The surface we are looking at is a strand and its neighboring loops and short helices, toward the C-terminal end of our target. That target is receptor-like protein kinase At3g47110 from Malvaceae, or possibly one domain of it, and an 81-residue minibinder lies across this surface.

Here is the target: MIVRNLTTDQHALLEFKHQIIDPHNILANNWTINTSVCNWVGVSCASKHRRVNTLNLTNMNFTGTVPPQLGNLSFLVSLDLSHNNFHGHLPRELGQLSRLKLIELSSNFLSGEIPSWFGRLNKVLYLSLQNNNLTGTIPQSLAKMSNLQILDLKYNLVQGHIPPEISDLRNLKILRLAFNQLSGSVPSAIYNISSLHMISLAFNSLSGSLPEDMCRHFPNLEVRSLLKLEIF

And here is the starting binder: MSNEKKKYRLYRAIYKKRKGDVIRTMYITFLEDLETGKIDALLIEIENTPLKPGLDFSNSTFKLEPPEEVEYSEKELSKLF

The predicted pose of the binder on its target:
Amino acid sequence: MIVRNLTTDQHALLEFKHQIIDPHNILANNWTINTSVCNWVGVSCASKHRRVNTLNLTNMNFTGTVPPQLGNLSFLVSLDLSHNNFHGHLPRELGQLSRLKLIELSSNFLSGEIPSWFGRLNKVLYLSLQNNNLTGTIPQSLAKMSNLQILDLKYNLVQGHIPPEISDLRNLKILRLAFNQLSGSVPSAIYNISSLHMISLAFNSLSGSLPEDMCRHFPNLEVRSLLKLEIF
Amino acid sequence: MSNEKKKYRLYRAIYKKRKGDVIRTMYITFLEDLETGKIDALLIEIENTPLKPGLDFSNSTFKLEPPEEVEYSEKELSKLF
Repeated sequence: MIVRNLTTDQHALLEFKHQIIDPHNILANNWTINTSVCNWVGVSCASKHRRVNTLNLTNMNFTGTVPPQLGNLSFLVSLDLSHNNFHGHLPRELGQLSRLKLIELSSNFLSGEIPSWFGRLNKVLYLSLQNNNLTGTIPQSLAKMSNLQILDLKYNLVQGHIPPEISDLRNLKILRLAFNQLSGSVPSAIYNISSLHMISLAFNSLSGSLPEDMCRHFPNLEVRSLLKLEIF
Repeated sequence: MSNEKKKYRLYRAIYKKRKGDVIRTMYITFLEDLETGKIDALLIEIENTPLKPGLDFSNSTFKLEPPEEVEYSEKELSKLF
């Protein structure tokens, strides 16, 4: 007997397969109508309700855009499409996936701005968009992701200021913003996030925001002058 | 990603400050680009340890290690930061 909700998952995944370019036929030979979705490569289902909860298709040389039909995988907890050749914008239909805990989209050619609809995904623990072609600014709505522990936006073309609302991410452990075009000052409240283990801000155009107490502790006048000039 | 190496001055500092019942330790790493004089990289690693009962840690402490001249490629920098 086919469960109606798993048929919805199957249809979404078959639309994904149809819309991407799979040059090594990884999906073509495995994702077939006469086989169980829960046994498909990269797919895992939850034991209780048997709905798709994990899609891991990392490093499969896929090309194309991310199909919006993935937004119909309503039980999805973990999405990993990293290390492929996906391009274009992230579809807003992914904002429907209210159960997501892990989003790993690193090392693709994704473009456009970081979507503000990520802010609706309040169960996400891990968000990586590292190493893409993303532009625009960091939306302040990312601060609504109250369970977020890891935010990795490294190696993009993101510009503008770091929103001070990022300090509202009280569970944040890792903030990686290196290799972007960020400007303005680092909001000092970020250093007060009690859970924070690491901040990486390398290779941006940021100014002036070590905690104020630190700047006076640099004993070399030349170093202190450089830090003041950069308003680091 | 370039494998060409650039020269930097590497700074490491340790900053400790009391935050309520914990000591917050910041391990600060940054690079000065020796051609431009600009700070090109910043990494801050943060550790919270409980304040031991009976010990008074009323202020902050700061230690700057001797700077080092180093060479890094962009590929190496990408792995570090």

Every structure here is a computer model, and every binding outcome is a prediction drawn from those models, with nothing measured. Each variant is built on the running best and compared with it. Mutations are always in the binder, and residues numbered above 81 belong to the target.

We begin with Asp40→Glu/Ile46→Val, both in the binder's third strand, which pairs with the target's backbone. Asp40 hydrogen-bonds to target Phe203 through its backbone and rests against it. Ile46 pairs similarly with His197, touching that residue and Leu196.

The calculation favors this variant, and it becomes the running best. Both new residues keep the old contacts, while binder Phe30 gains target Leu227 and binder Ile39 gains Ile231. The fit may have shifted subtly, but we cannot credit either mutation alone.

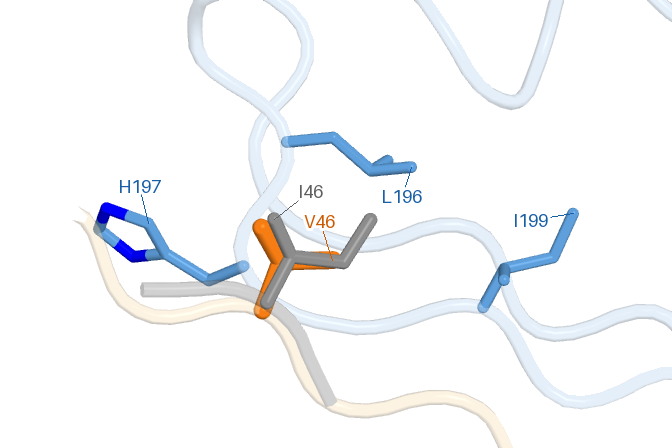
Ile46→Val beside target Leu196, His197 and Ile199, with the old side chain gray, the new one orange and target residues blue. Each close-up shows one of several predicted models, with close polar atoms joined by dashes; only those that persist from model to model count as bonds in the text.

Next comes Met26→Ser/Val46→Ile. Met26, in the second strand, lies against target Tyr191 and Met214, and Val46 against Leu196 and His197.

This pair is disfavored. Ile46 makes the same contacts as valine, but Ser26 only grazes Met214. Losing methionine's nonpolar reach is a plausible cost, though the return to isoleucine may contribute.

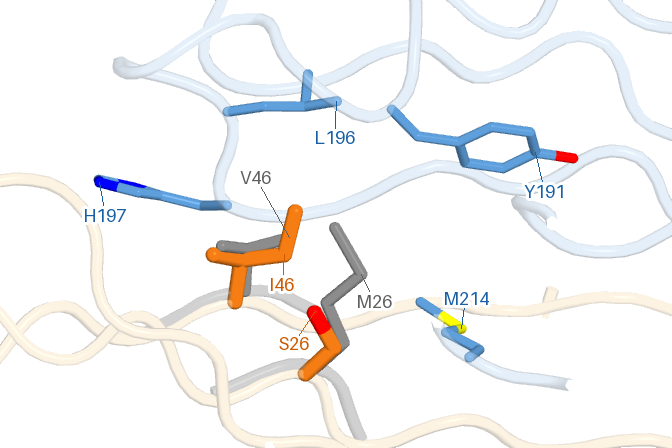
Val46→Ile and Met26→Ser, with target Tyr191, Leu196, His197 and Met214.

Now take Glu45→Lys/Val46→Ile. Glu45, in the third strand, leans on target Met198, next to where Val46 meets Leu196 and His197.

The calculation disfavors the combination. Both positions keep their partners, so the contacts offer no explanation. The charge reversal could matter, and so could isoleucine's extra bulk.

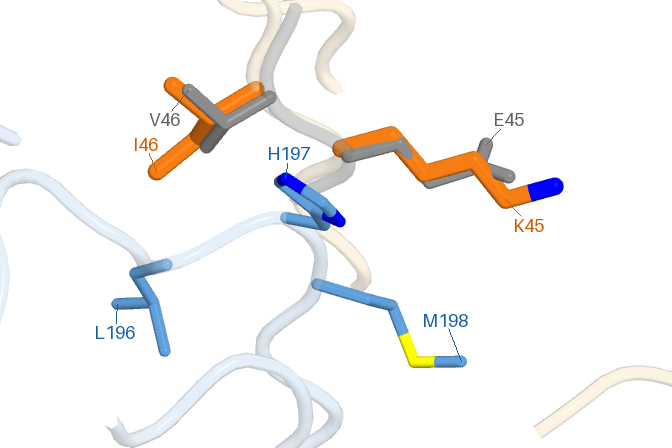
Val46→Ile and Glu45→Lys near target Leu196, His197 and Met198.

In Met26→Ser/Leu77→Asn, the mutations replace the methionine touching target Tyr191 and Met214, and a leucine in the binder's helix that sits against Phe203.

The variant is strongly disfavored, and the model cannot place the binder with confidence. We have no new contacts to read, but turning two hydrophobic side chains polar probably removes support from separate parts of the interface.

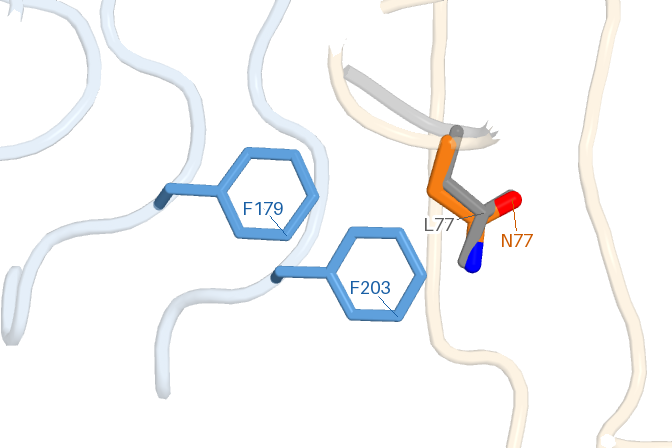
Leu77→Asn, shown with target Phe179 and Phe203.

With Phe30→Leu we change a single residue in the second strand, where the phenylalanine contacts target Phe218 and Leu227.

Leucine is favored by the calculation and joins the running best. It keeps Phe218 and trades Leu227 for Leu210. Around it, binder Tyr11 gains target Leu221, binder Ala13 gains Phe218, and binder Glu32 forms a salt bridge with Arg224. A smaller hydrophobic side chain seems to let this face of the sheet settle against the target.

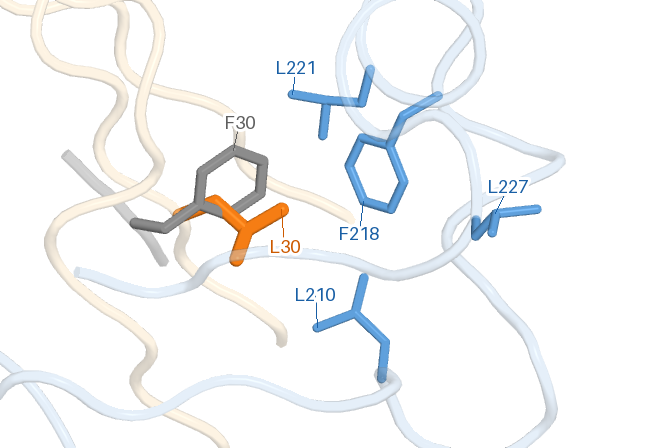
Phe30→Leu among target Leu210, Phe218, Leu221 and Leu227.

Consider Arg24→Val/Lys38→Phe. From the second strand, Arg24 hydrogen-bonds to the backbone of target Tyr191, Ile193 and Ser194. Lys38, in a loop, lies along Phe232.

Here the calculation comes out heavily against the variant. Val24 has no lasting contact, and Phe38 moves to target Leu226, Leu227 and Lys228, while binder Met26, Leu30 and Ile39 lose some packing. Valine cannot replace arginine's side-chain hydrogen bonds, but the rearranged loop contacts could be just as costly.

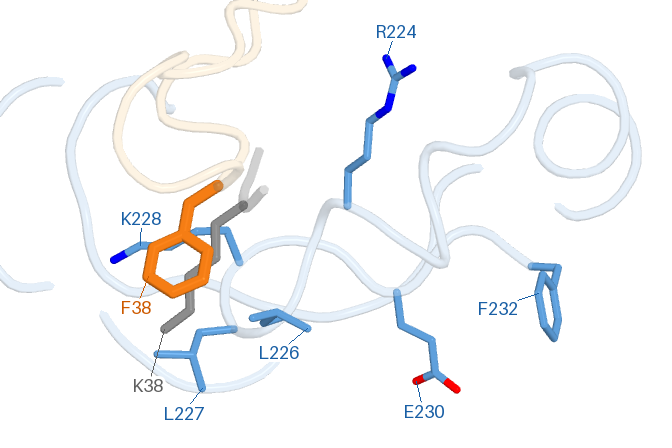
Lys38→Phe with target Arg224, Leu226, Leu227, Lys228, Glu230 and Phe232.

Lys38→Asp alters that loop position by itself, again replacing the lysine beside target Phe232.

It is strongly disfavored. Asp38 finds no stable partner. Binder Glu74 gains a hydrogen bond to target Tyr155, but Leu30 loses Leu210, Met26 loses Pro211, and the Glu32 salt bridge breaks. A short, negative side chain may be a poor substitute for lysine's long chain and positive tip near the target's C-terminus.

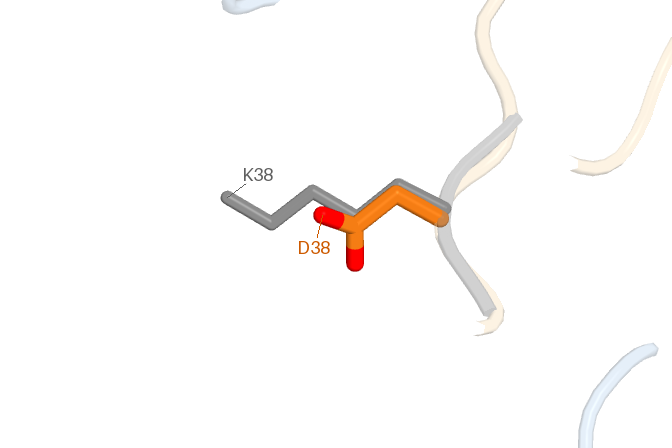
Lys38→Asp, with the old binder laid onto the new pose and no target residue close enough to draw.

We turn to Leu43→Asp/Leu64→Phe. Leu43, in the middle of the pairing strand, covers target Met198 and Ser200. Leu64, in the fourth strand, touches Phe218.

The calculation disfavors this by a wide margin and yields no reliable pose. Aspartate forms strands poorly and would put a charge against methionine, while phenylalanine might crowd Phe218. Either could be responsible.

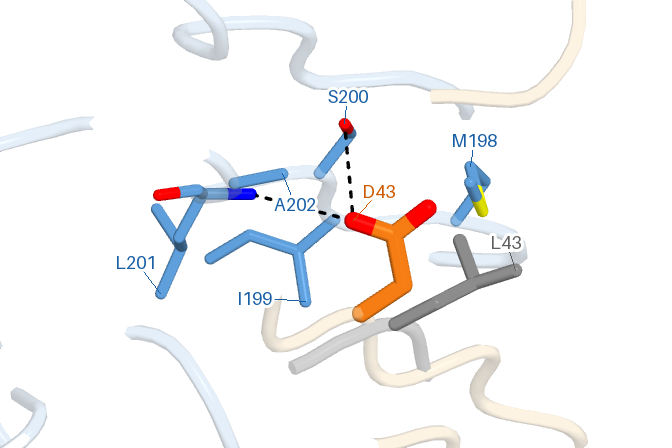
Leu43→Asp alongside target Met198, Ile199, Ser200, Leu201 and Ala202.

Glu32→Tyr replaces the second-strand glutamate that forms the salt bridge with target Arg224.

Tyrosine is disfavored. It rests on target Glu222 and Val223 instead, while binder Leu30 loses Phe218, and Lys38 and Ile39 lose contacts with Phe232. The ring probably displaces nearby packing, in addition to giving up the charge pair.

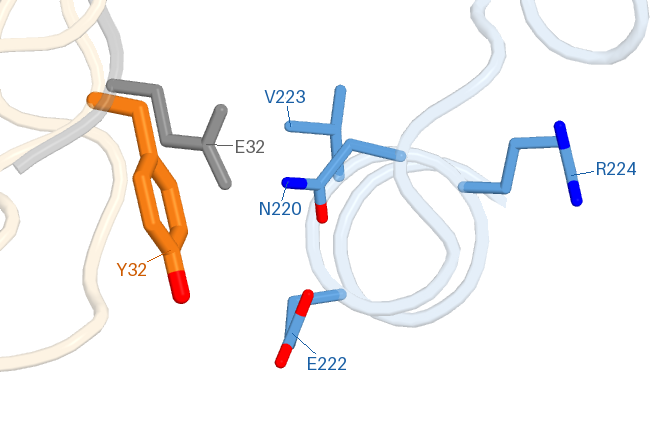
Glu32→Tyr near target Asn220, Glu222, Val223 and Arg224.

Back in the helix, Leu77→Phe changes the leucine that meets target Phe203.

The calculation prefers the leucine. Phe77 still touches Phe203, but binder Tyr11 loses Leu221 and Lys38 loses Phe232. The larger ring may nudge the pose, although the local contacts do not explain the result.

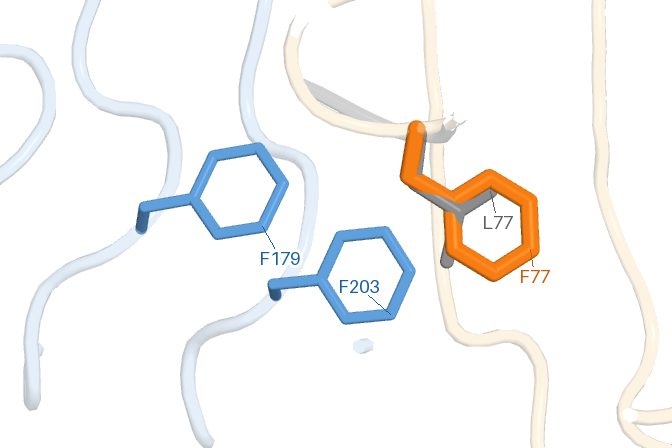
Leu77→Phe beside target Phe179 and Phe203.

Our next variant is Tyr8→Thr/Phe81→Leu. Tyr8, in the first strand, only brushes target Phe203. Phe81, at the binder's C-terminus, sits on Ala202 and hydrogen-bonds through its backbone to Ser200.

This one is sharply disfavored. Thr8 makes no consistent contact, while Leu81 keeps the old ones and adds backbone hydrogen bonds to target Lys154 and Arg176. Elsewhere, binder Ala13 loses Phe218 and Leu30 loses Leu210. Extra bonds at the tail apparently do not compensate for removing two aromatic rings and loosening the sheet's packing.

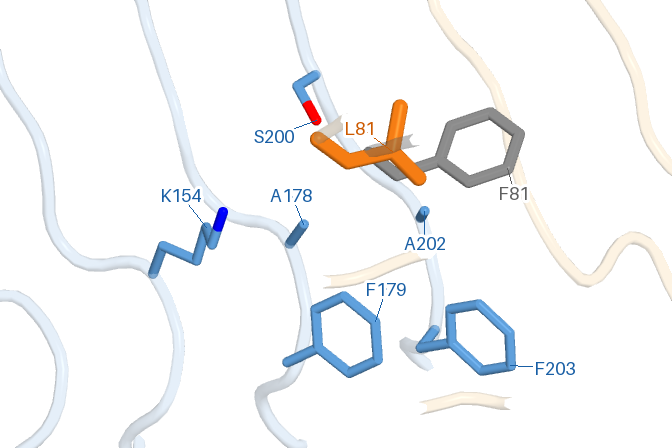
Phe81→Leu with target Lys154, Ala178, Phe179, Ser200, Ala202 and Phe203.

Lys17→Arg exchanges one positive residue for another in the first strand, where the lysine forms a salt bridge with target Glu212.

The calculation is essentially indifferent, so the running best keeps lysine. Arg17 has no steady partner, and the Glu32 salt bridge and contacts with target Phe232 also disappear. These links therefore seem dispensable, which cautions us against blaming other outcomes on their loss alone.

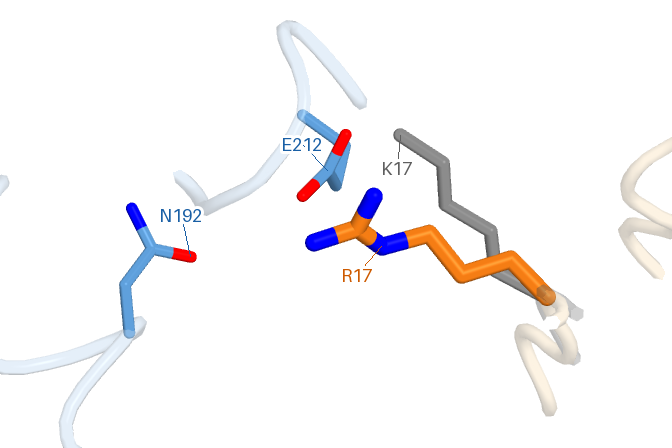
Lys17→Arg near target Asn192 and Glu212.

Then we have Met1→Asp/Val46→Lys. The binder's N-terminal methionine touches target Tyr155, and Val46 nestles against Leu196 and His197.

The pair is heavily disfavored. Asp1 drifts out of contact. Lys46 keeps the backbone pairing but gives up the packing, and hydrogen-bonds to the backbone of target Tyr191 and Ile193, which binder Arg24 now loses. Lysine appears to compete with arginine for that site, though the mutation at position 1 may share the cost.

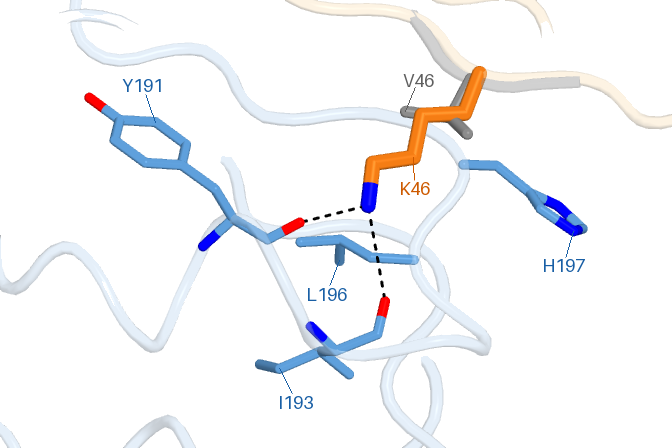
Val46→Lys with target Tyr191, Ile193, Leu196 and His197.

Ala41→Met lengthens a side chain in the pairing strand, where alanine sits against target Ala202.

The calculation strongly disfavors it. Met41 reaches target Leu201 and Leu229 and forms a backbone hydrogen bond with Ala202. Meanwhile, binder Tyr11, Ala13 and Leu30 lose Leu221, Phe218 and Leu210, respectively. Accommodating methionine probably shifts the sheet away from those hydrophobic partners.

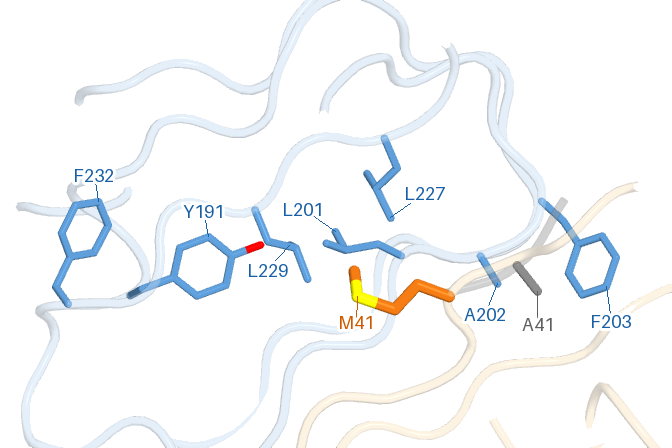
Ala41→Met amid target Tyr191, Leu201, Ala202, Phe203, Leu227, Leu229 and Phe232.

Leu31→Tyr concerns a second-strand residue that makes only glancing contact with target Phe203.

The result is strongly unfavorable. Tyr31 has no persistent target contact. Binder Glu74 and Ser78 gain contacts in the helix, while Tyr11, Glu32 and Lys38 lose some of theirs. I would infer that tyrosine disturbs how the binder's helix sits on its own sheet.

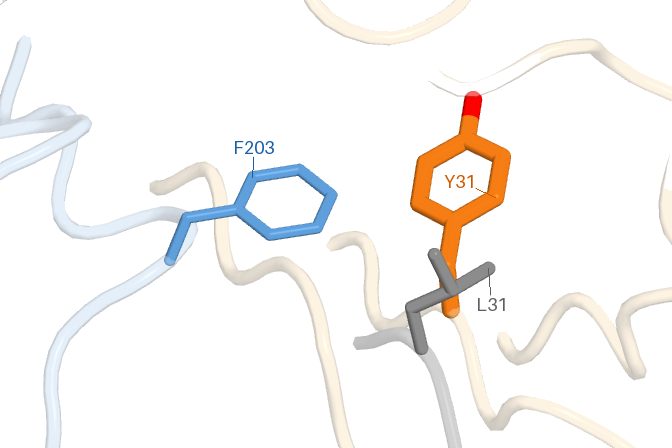
Leu31→Tyr beside target Phe203.

Now look at Ala13→Gly/Phe81→Met. Ala13, in the first strand, touches target Phe218, and Phe81 contacts Ala202 and Ser200.

The calculation disfavors this variant. Gly13 loses its contact, and the Glu32 salt bridge goes. Met81 keeps both partners and adds a backbone hydrogen bond to target Arg176. Glycine removes a packing methyl group and tends to loosen strands, but we cannot separate that from losing the terminal ring.

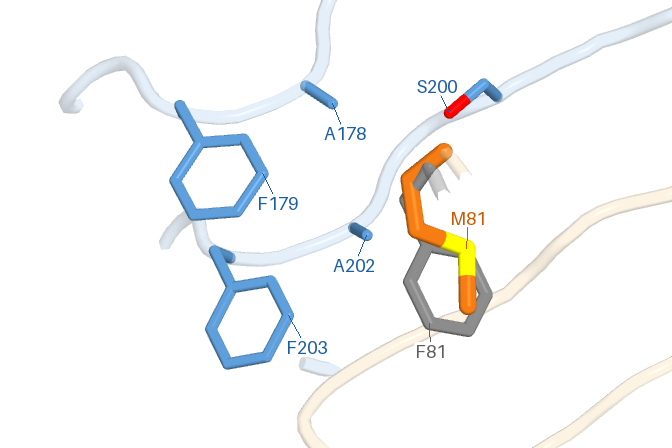
Phe81→Met with target Ala178, Phe179, Ser200, Ala202 and Phe203.

In Tyr15→Phe/Ala41→Pro, the old tyrosine lies in the first strand against target Glu212 and Met214, and the alanine against Ala202.

This is disfavored by a large margin. Phe15 contacts target Asp213, Met214 and His217. Pro41 makes a backbone hydrogen bond with Ala202 and touches Leu210, which binder Leu30 loses. Like methionine, proline may take up too much room here, and it can distort a strand, though the mutation at 15 could also count.

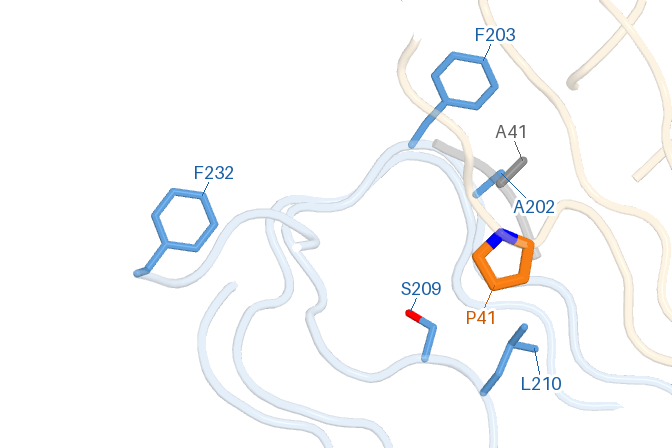
Ala41→Pro near target Ala202, Phe203, Ser209, Leu210 and Phe232.

Tyr11→Phe removes a hydroxyl from a first-strand residue that lies against target Phe218 and Leu221 and hydrogen-bonds to Arg224.

The calculation finds little to choose between them, and tyrosine stays. Phe11 retains only Phe218, and binder Lys38 loses Phe232. The ring's contact with Phe218 seems to be enough without the hydrogen bond.

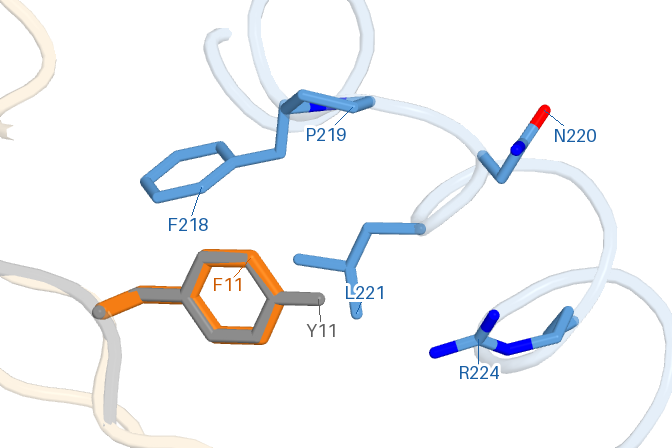
Tyr11→Phe with target Phe218, Pro219, Asn220, Leu221 and Arg224.

The best design overall thus carries Phe30→Leu/Asp40→Glu/Ile46→Val. The calculation strongly favors it over the start and models its interface with confidence.

Its sequence is: MSNEKKKYRLYRAIYKKRKGDVIRTMYITLLEDLETGKIEALLIEVENTPLKPGLDFSNSTFKLEPPEEVEYSEKELSKLF

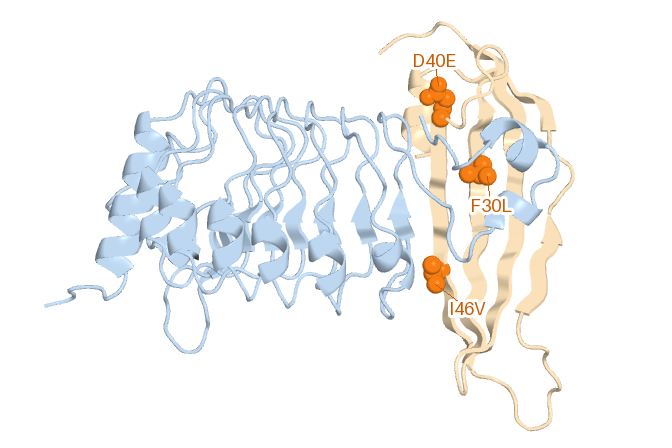
The whole final complex, with the target pale blue, the binder pale orange and the side chains that differ from the start as orange spheres.

So what does this target want? The predictions favor a binder strand, positions 40 to 46, paired with the target's backbone from His197 to Phe203. Position 41 does best as a small alanine. The favored strand has hydrophobic residues at 42, 43 and 44, with glutamate at 40 and valine at 46, the last two having arrived together.

Beside that strand, the predictions favor closely fitted nonpolar side chains against target Leu210, Pro211, Met214 and Phe218. Leucine at binder position 30 is the clearest case, supported by Ala13, Met26 and either aromatic tried at 11. Leucine is also preferred at 31 and at 77, which covers target Phe203. At the edges, the favored design keeps Glu32, Lys38 and Phe81, with Arg24 reaching the target's backbone, although the evidence for 24 and 81 comes from paired mutations. Individual surface salt bridges look less important.

The predictions argue against extra bulk at 30, 31, 32, 41 or 77 and against aspartate at 38. More tentatively, they disfavor proline in the pairing strand and charges at 43 or 46. Above all, they warn against winning a new contact at the expense of the sheet's hydrophobic packing.